# Fitting an antibody to a KTSC domain-containing protein

Let's begin with a glutamate. It sits on a strand of our target, a KTSC domain-containing protein, a charged residue with greasy isoleucines for neighbours and a helix nearby. Facing it is an antibody Fv.

Here is the target: MAIKSEKIKGKLIINEYDSSNLKYSEYDTTTQELVMEFKKGGKYSYSGVPLKEFTKMRMAESQGSYFSKNISKNYKYKKLS

And here is our starting antibody: VH: QVQLVQSGAEVKKPGSSVKVSCKSSGGTFSRYTISWVRQAPGQGLDWMGGIIIKLGAAAYAQKFQGRVTISADIFSNTAYMELNSLTSEDTAVYFCARKDTESPFSPLDVWGQGTTVTVSS VL: QSALTQPPAVSGTPGQRVTISCSGSDSSKGLPNVNWYQQFPGTAPKLLIYSNNKRPSVVPDRFSGSKSGTSASLAISGLQSEDEAEYYCAAGAFLFGYEVFGGGTQLTVL

Predicted complex (target, then binder):
């Protein structure tokens, strides 16, 4: 289990990760925007990530591996910082 | 004080569907997440899915994905679990249970009494 | 395969202390929050321990939990005949109420 914390703030699902790659995420359930912050730096917004995909990542044995294989390459993104 | 009361036992034929209700009394329904957990005869607990009431957002365990739909009606304080394409392997007791969505690390602290679903031809 | 492993059965006599173990399959990662549930035959599970070692006020203090790395333990001191039940460890209570349950341990009081 690689989830360090989770909480809900309005429409946002907010997670911290215990992972070699992922640090922090915010998922907006209404806009389907996933903001991902990485441990080595960088913060990216991924557009149109269905709730189903986000929940599959959250329930995966490795969130970092799932994200790399199924999300990072399949959705439009932009670098935020 | 808080109770989850489930609908009664059901006998179903293979290929049909079942919809189980879970009515909450006490507390503010929209604060909670309702999970569904099933237990086949002589077996352990198997998490099926859950719904975050205030978001209307549901998620499902992979083995049930595509066959289960979880929903809620905030006006009646009731959550529902519908399971389609039933087989004899779906014969089980189905429980609803709640989690305080707004408290981190809160457990499944209140459970419904269970609904027995028997699938036989 | 992040299964939780519990012994299928344990037994004890009244007044004894018994423990029920719960271990994760991934030794490289610690267990998240561990909850324990008690289930009597024909009834729903009941929350016994949450957040590794916290006890609801209605649960007697002879029930206690602990966690170390990839394993957790439920201890029952002063064992009583009414403690005969199935006990489940679970890791999570994450978003959507998701938990990974152990296989259960049948406690028999001799």

Every structure and every effect on binding comes from a model's assessment of the interface, with nothing measured. Numbering runs sequentially along each chain, without an antibody scheme. I label antibody residues heavy or light; all others belong to the target.

At the outset, light Leu95 makes a backbone hydrogen bond to our glutamate, Glu6. Heavy Leu55 and heavy Thr101 rest against Ile8 on the strands. Along the helix, heavy Ala59 and light Phe96 meet Thr55, while heavy Trp47 and light Tyr98 meet Met59. Each mutant is built on, and compared with, the best design so far, which I call the baseline.

## Histidine in place of light Leu95

On the matter of histidine in place of light Leu95, predicted binding suffers. The leucine, in CDR-L3, lies against Glu6, Ile13 and Arg58, whereas the mutant cannot be placed reliably. A polar ring may suit this partly greasy spot poorly. We keep leucine.

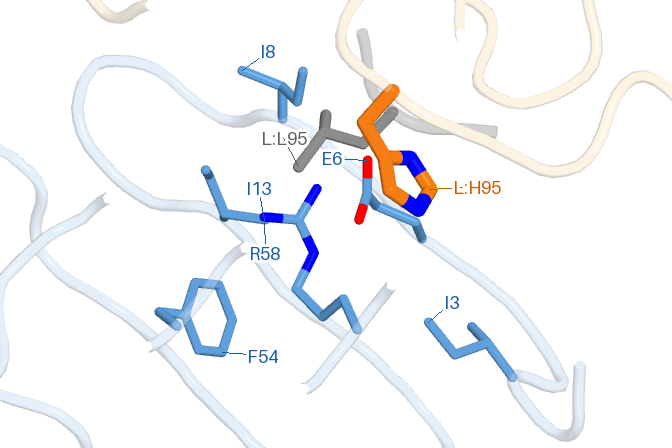
Histidine (orange) in place of light Leu95 (gray), with target residues including Glu6, Ile13 and Arg58 in blue. The close-ups each come from a single predicted structure, whose polar contacts are dashed; the discussion ignores those that don't recur across predictions.

## Leucine in place of heavy Thr101, phenylalanine in place of light Asp26

From what the model says, leucine in place of heavy Thr101 with phenylalanine in place of light Asp26 likely has little effect on binding. In CDR-H3, leucine meets Ile8 just as threonine does. In CDR-L1, where aspartate has no lasting contact, phenylalanine only grazes Met1. We take neither change.

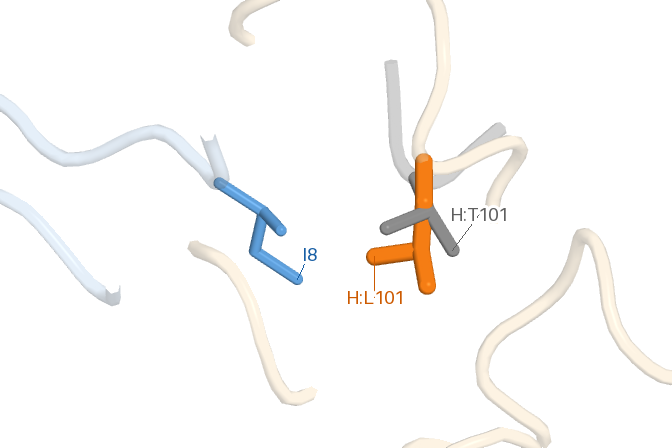
Leucine in place of heavy Thr101, beside target Ile8.

## Aspartate in place of heavy Gly56

The mutant with aspartate in place of heavy Gly56 is predicted to bind far more tightly than the baseline. This CDR-H2 glycine has no stable partner, and aspartate merely brushes Leu51, but the antibody shifts. Heavy Ala57 gains Leu51, heavy Ala59 gains Met59 and light Leu95 gains Lys7, while light Phe94 leaves Ile3. Perhaps replacing a flexible glycine settles the loop against the helix. This is our new baseline.

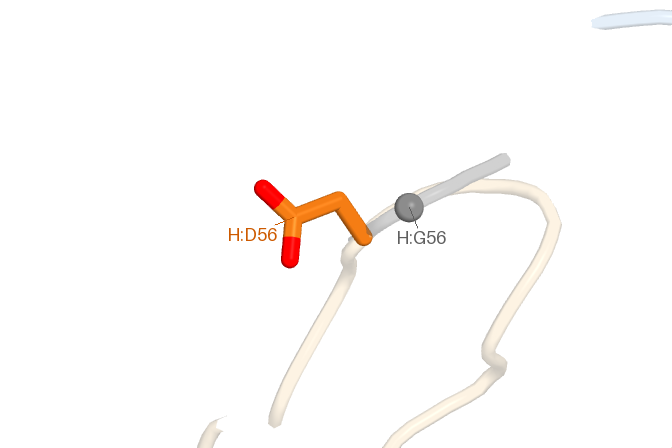
Aspartate in place of heavy Gly56, with no target residue near enough to draw.

## Leucine in place of heavy Lys54, tyrosine in place of light Phe96

With leucine in place of heavy Lys54 and tyrosine in place of light Phe96, predicted affinity falls sharply. In the baseline, the lysine skims Ile8 and the phenylalanine leans on Thr55. The mutant has no dependable structure, and we cannot separate the lost charge from the added hydroxyl. Both changes are dropped.

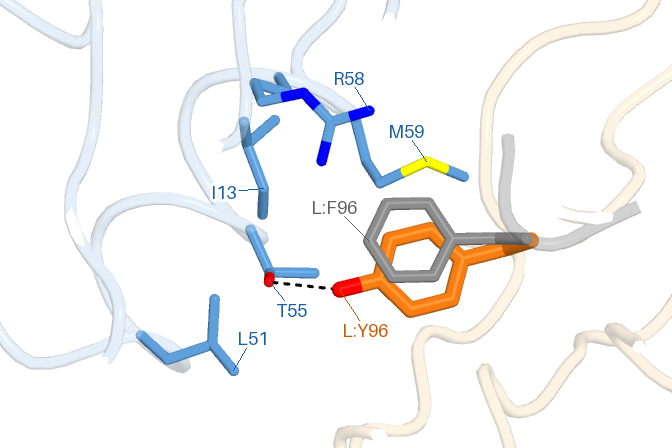
Tyrosine in place of light Phe96, with target Leu51, Thr55, Arg58 and Met59.

## Leucine in place of light Phe94

The predicted outcome of leucine in place of light Phe94 is a large loss of engagement. The CDR-L3 ring rests on Glu6, and with leucine the docking becomes uncertain. Being hydrophobic is apparently not enough here, so phenylalanine stays.

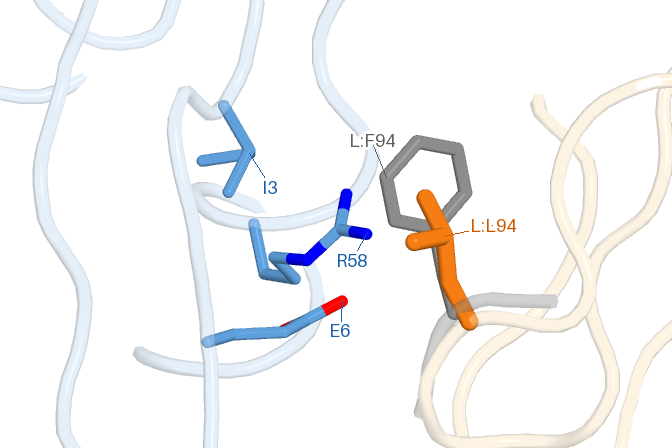
Leucine in place of light Phe94, laid onto the earlier pose beside target Ile3, Glu6 and Arg58.

## Tyrosine in place of heavy Phe105

As for tyrosine in place of heavy Phe105, computed binding suffers badly. This CDR-H3 phenylalanine has no consistent contact with the target, yet adding a hydroxyl leaves the model unsure of the complex. The contacts don't explain it, and the baseline stands.

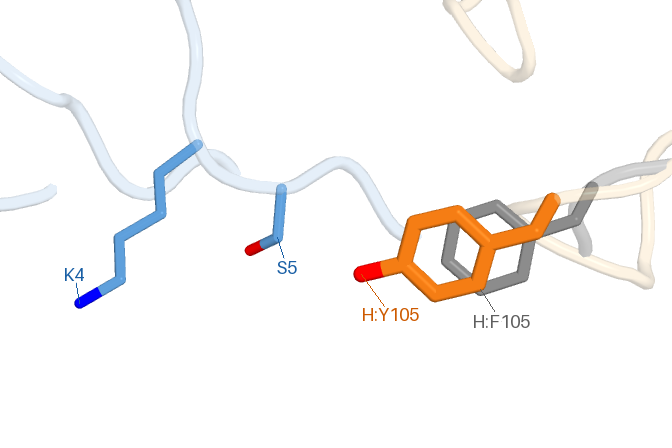
Tyrosine in place of heavy Phe105, near target Lys4 and Ser5.

## Threonine in place of heavy Ile52

According to the model, threonine in place of heavy Ile52 likely diminishes binding greatly. The CDR-H2 isoleucine sits against Ile8, hydrocarbon on hydrocarbon, while the mutant finds no convincing position. Presumably a smaller, more polar side chain covers Ile8 less well. Isoleucine remains.

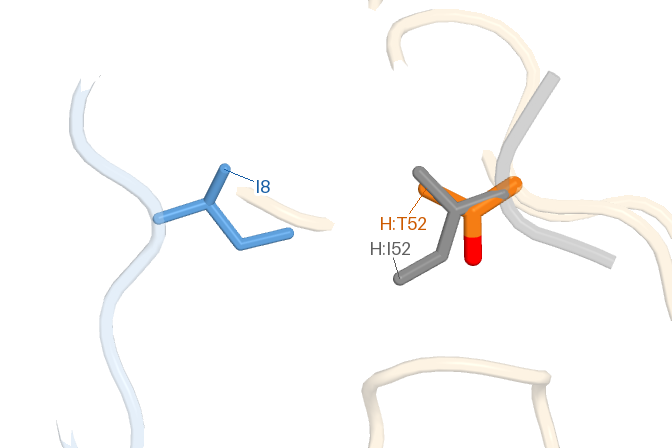
Threonine in place of heavy Ile52, beside target Ile8.

## Threonine in place of heavy Ala58, isoleucine in place of light Leu95

The mutant with threonine in place of heavy Ala58 and isoleucine in place of light Leu95 is expected to bind far less tightly than the baseline. The original residues make backbone hydrogen bonds, to Thr55 and Glu6 respectively, and the leucine also lines Lys7 and Ile8. The new contacts are uncertain. Both replacements branch next to the backbone and might disturb those bonds, but we can't single either out. Neither is kept.

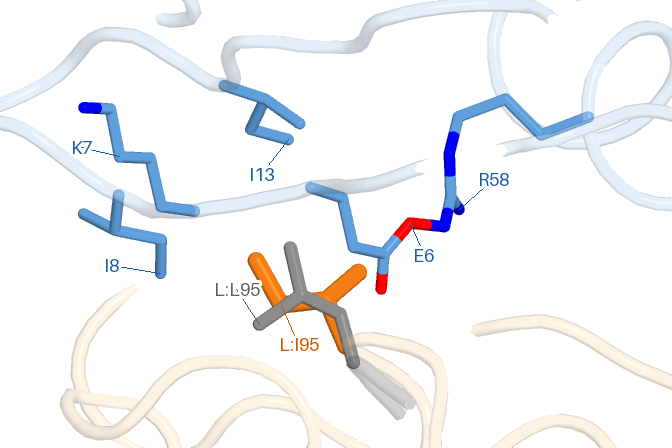
Isoleucine in place of light Leu95, with target Glu6, Lys7, Ile8 and Ile13.

## Methionine in place of heavy Leu55

With methionine in place of heavy Leu55, modelled affinity drops steeply. This CDR-H2 leucine nestles among Ile8, Lys11 and Ile13, and the mutant yields no trustworthy arrangement. A longer, floppier chain may fill that niche poorly. We stay with leucine.

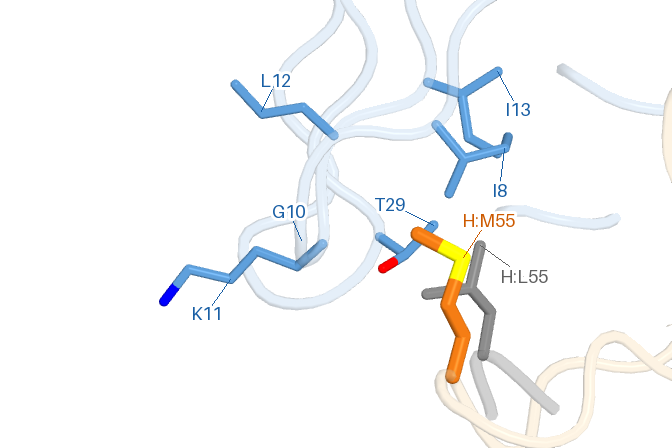
Methionine in place of heavy Leu55, with target Ile8, Lys11, Ile13 and Thr29.

## Valine in place of heavy Thr101, serine in place of heavy Pro104

The computed outcome of valine in place of heavy Thr101 and serine in place of heavy Pro104 is an improvement in engagement. Valine presses on Ile8, which threonine by now only grazes. Serine hydrogen-bonds to the backbone of Glu6, where proline has no steady hold.

The antibody moves, bringing heavy Phe105 onto Ile3, Lys4 and Ser5, and giving up the contacts with Leu51, Met59 and Lys7 that came with heavy Asp56. Both CDR-H3 changes make chemical sense, but they arrive together, so credit goes to the pair. Both enter the baseline.

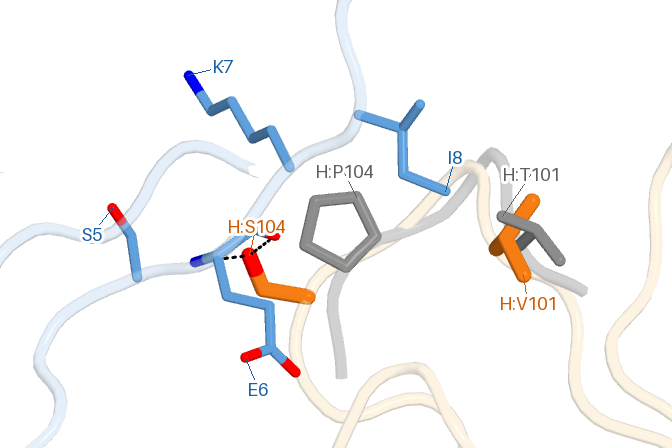
Serine in place of heavy Pro104 and valine in place of heavy Thr101, with the old binder laid onto the new pose beside target Ser5 through Ile8.

## Tyrosine in place of heavy Phe105, next to heavy Ser104

On the matter of tyrosine in place of heavy Phe105 in this altered loop, predicted binding again suffers heavily. The ring trades its packing against Ile3, Lys4 and Ser5 for a hydrogen bond to the Lys4 backbone. Meanwhile, light Phe94 swaps Met59 for Met1, and light Leu95 picks up Lys7. The new bond may not repay the cost of taking a hydroxyl out of water. We retain phenylalanine.

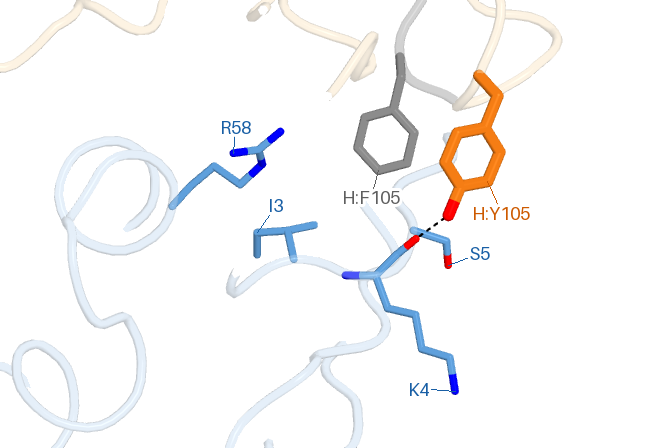
Tyrosine in place of heavy Phe105, with target Ile3, Lys4, Ser5 and Arg58.

## Arginine in place of heavy Ser104

From what the model says, arginine in place of heavy Ser104 likely weakens binding severely. Serine reaches the Glu6 backbone; with arginine, no clear binding mode emerges. I suspect a long, charged side chain is hard to accommodate so near the strand. Serine stays.

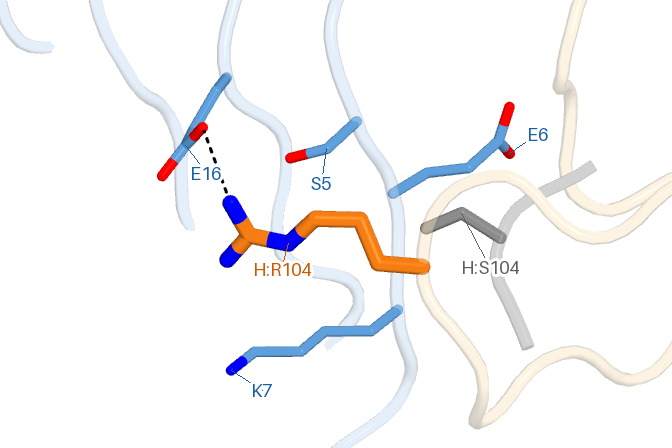
Arginine in place of heavy Ser104, with target Ser5, Glu6, Lys7 and Glu16.

## Methionine in place of light Leu95

The mutant with methionine in place of light Leu95 is predicted to bind much less tightly than the baseline. Yet methionine preserves the Glu6 hydrogen bond and the contacts with Ile8 and Ile13, and adds Lys7. Heavy Phe105 does lose Ile3, but that hardly explains so large a drop. We hold on to leucine.

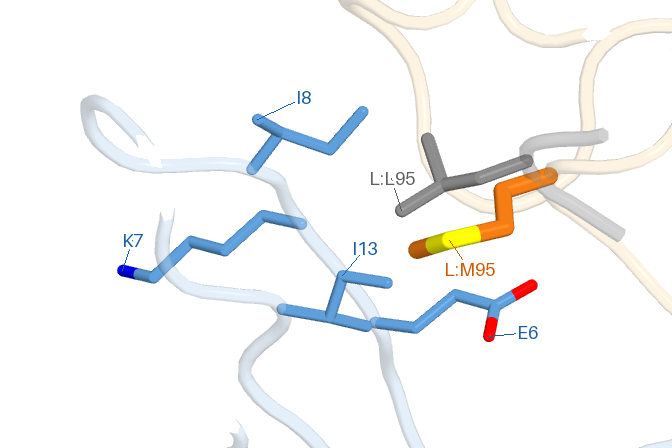
Methionine in place of light Leu95, with target Glu6, Lys7, Ile8 and Ile13.

## Glycine in place of light Phe94

With glycine in place of light Phe94, predicted affinity rises. Notice what we give up: a ring lying against Glu6, Thr55, Arg58 and Met59, for a residue that just skims Ile3, Glu6 and Arg58.

The antibody resettles. Light Ala93 reaches Ile3, heavy Ala57 regains Leu51 and heavy Ala59 regains Met59, while heavy Ile52 leaves Ile8 and heavy Phe105 draws back from Ile3 and Lys4. Since leucine fares so badly here, the benefit may lie in the room or backbone freedom peculiar to glycine. We carry it forward.

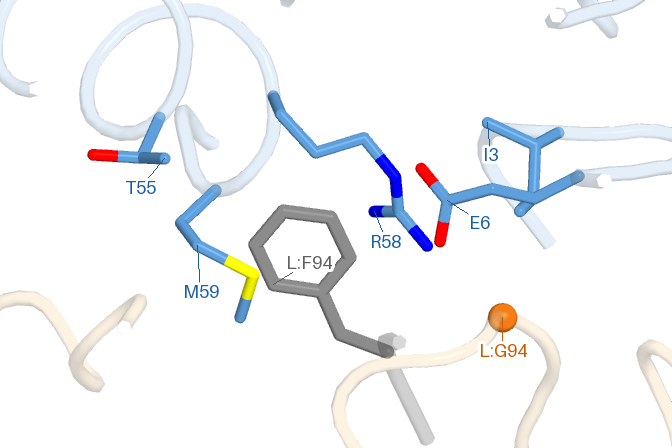
Glycine in place of light Phe94, with target Ile3, Glu6, Thr55, Arg58 and Met59.

## Isoleucine in place of heavy Phe105

The modelled outcome of isoleucine in place of heavy Phe105 is essentially unchanged engagement. The ring now only brushes Lys4, and isoleucine has no lasting contact. Heavy Ser104 loses its hydrogen bond, and light Ala93 loses both Ile3 and a backbone bond to Arg58, which suggests these are dispensable here. The baseline stands.

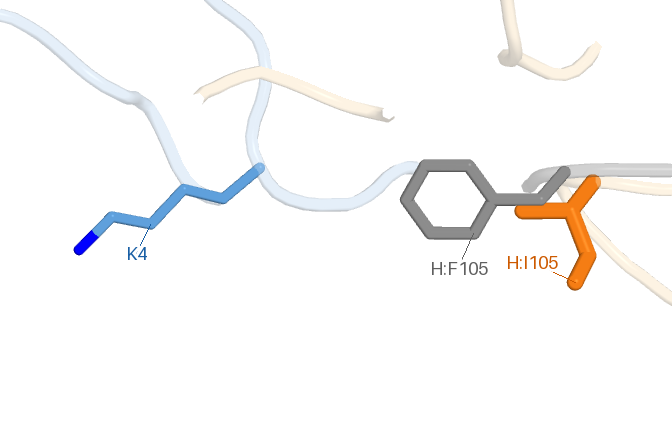
Isoleucine in place of heavy Phe105, near target Lys4.

## Phenylalanine in place of light Leu95

As for phenylalanine in place of light Leu95, expected binding suffers. The ring keeps leucine's backbone bond and its packing along Glu6, Lys7 and Ile8. Elsewhere, heavy Ile52 takes over Ile8 from heavy Val101, heavy Ser104 loses its bond, and light Ala93 leaves Ile3. The extra bulk may nudge CDR-H3 aside. Leucine stays.

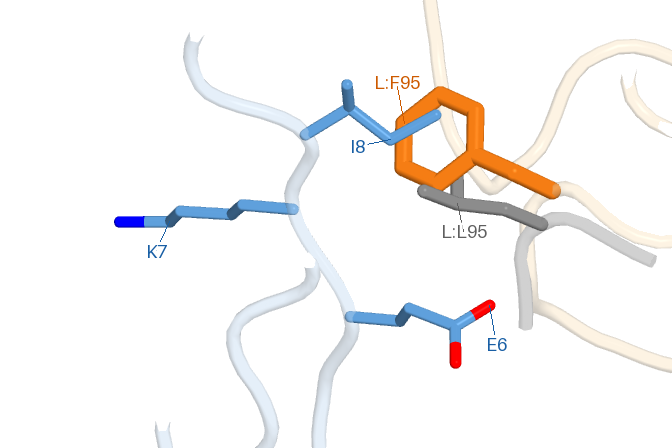
Phenylalanine in place of light Leu95, with target Glu6, Lys7 and Ile8.

## Serine in place of light Gly94

By the model's account, serine in place of light Gly94 likely diminishes binding a great deal. Serine still grazes Glu6 and Arg58, but both it and light Ala93 lose Ile3. That seems too little to explain the result, and I infer that even a small side chain hinders the shape glycine allows. We keep glycine.

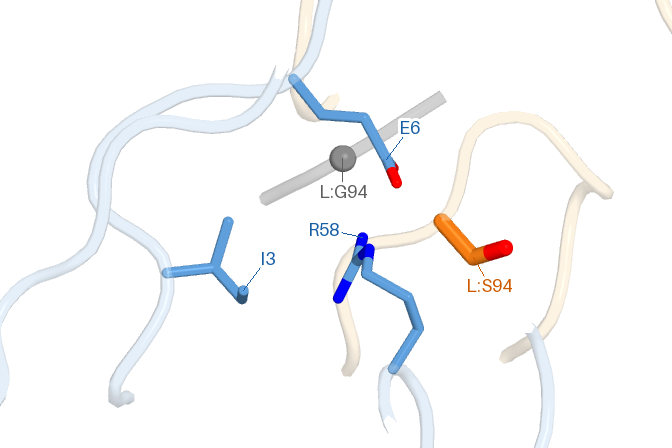
Serine in place of light Gly94, with target Ile3, Glu6 and Arg58.

## Tyrosine in place of heavy Leu55

With tyrosine in place of heavy Leu55, computed affinity plunges. Leucine still sits among Ile8, Lys11 and Ile13, while the mutant can't be docked with any certainty. Taken with methionine, this points to a niche that prefers leucine's compact shape. The change is dropped.

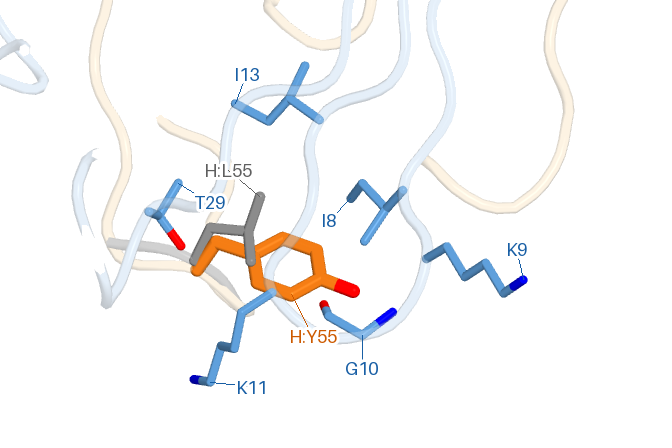
Tyrosine in place of heavy Leu55, laid onto the earlier pose beside target Ile8, Lys11 and Ile13.

## The resulting design and what the target wants

Our best design has aspartate in place of heavy Gly56, valine in place of heavy Thr101, serine in place of heavy Pro104 and glycine in place of light Phe94. It is predicted to bind far better than the start, through a confidently modelled interface.

Here is its sequence: VH: QVQLVQSGAEVKKPGSSVKVSCKSSGGTFSRYTISWVRQAPGQGLDWMGGIIIKLDAAAYAQKFQGRVTISADIFSNTAYMELNSLTSEDTAVYFCARKDVESSFSPLDVWGQGTTVTVSS VL: QSALTQPPAVSGTPGQRVTISCSGSDSSKGLPNVNWYQQFPGTAPKLLIYSNNKRPSVVPDRFSGSKSGTSASLAISGLQSEDEAEYYCAAGAGLFGYEVFGGGTQLTVL

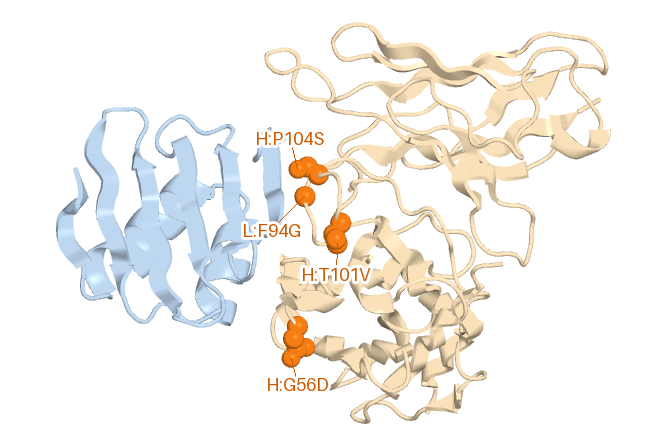
The whole final complex, with the target pale blue, the binder pale orange and side chains that differ from the start as orange spheres.

So what do the predictions favor? On the strands, they favor compact hydrophobic side chains around Ile8: heavy Leu55, which also reaches Lys11 and Ile13, and light Leu95, with its backbone bond to Glu6. Nearby, they like heavy Val101 paired with a small, polar heavy Ser104. On the helix, heavy Ala57 and heavy Ala59 lie close against Leu51, Thr55 and Met59, with aromatic cover from heavy Trp47, light Phe96 and light Tyr98.

They also favor aspartate at heavy 56 and glycine at light 94, which scarcely touch the target and seem to govern how the antibody sits.

And they warn against replacing either leucine, even with a close relative, and against threonine at heavy 52, arginine at heavy 104, tyrosine at heavy 105, and leucine or serine at light 94. For this target, predicted binding appears to depend more on how the loops fit than on how much side chain we add.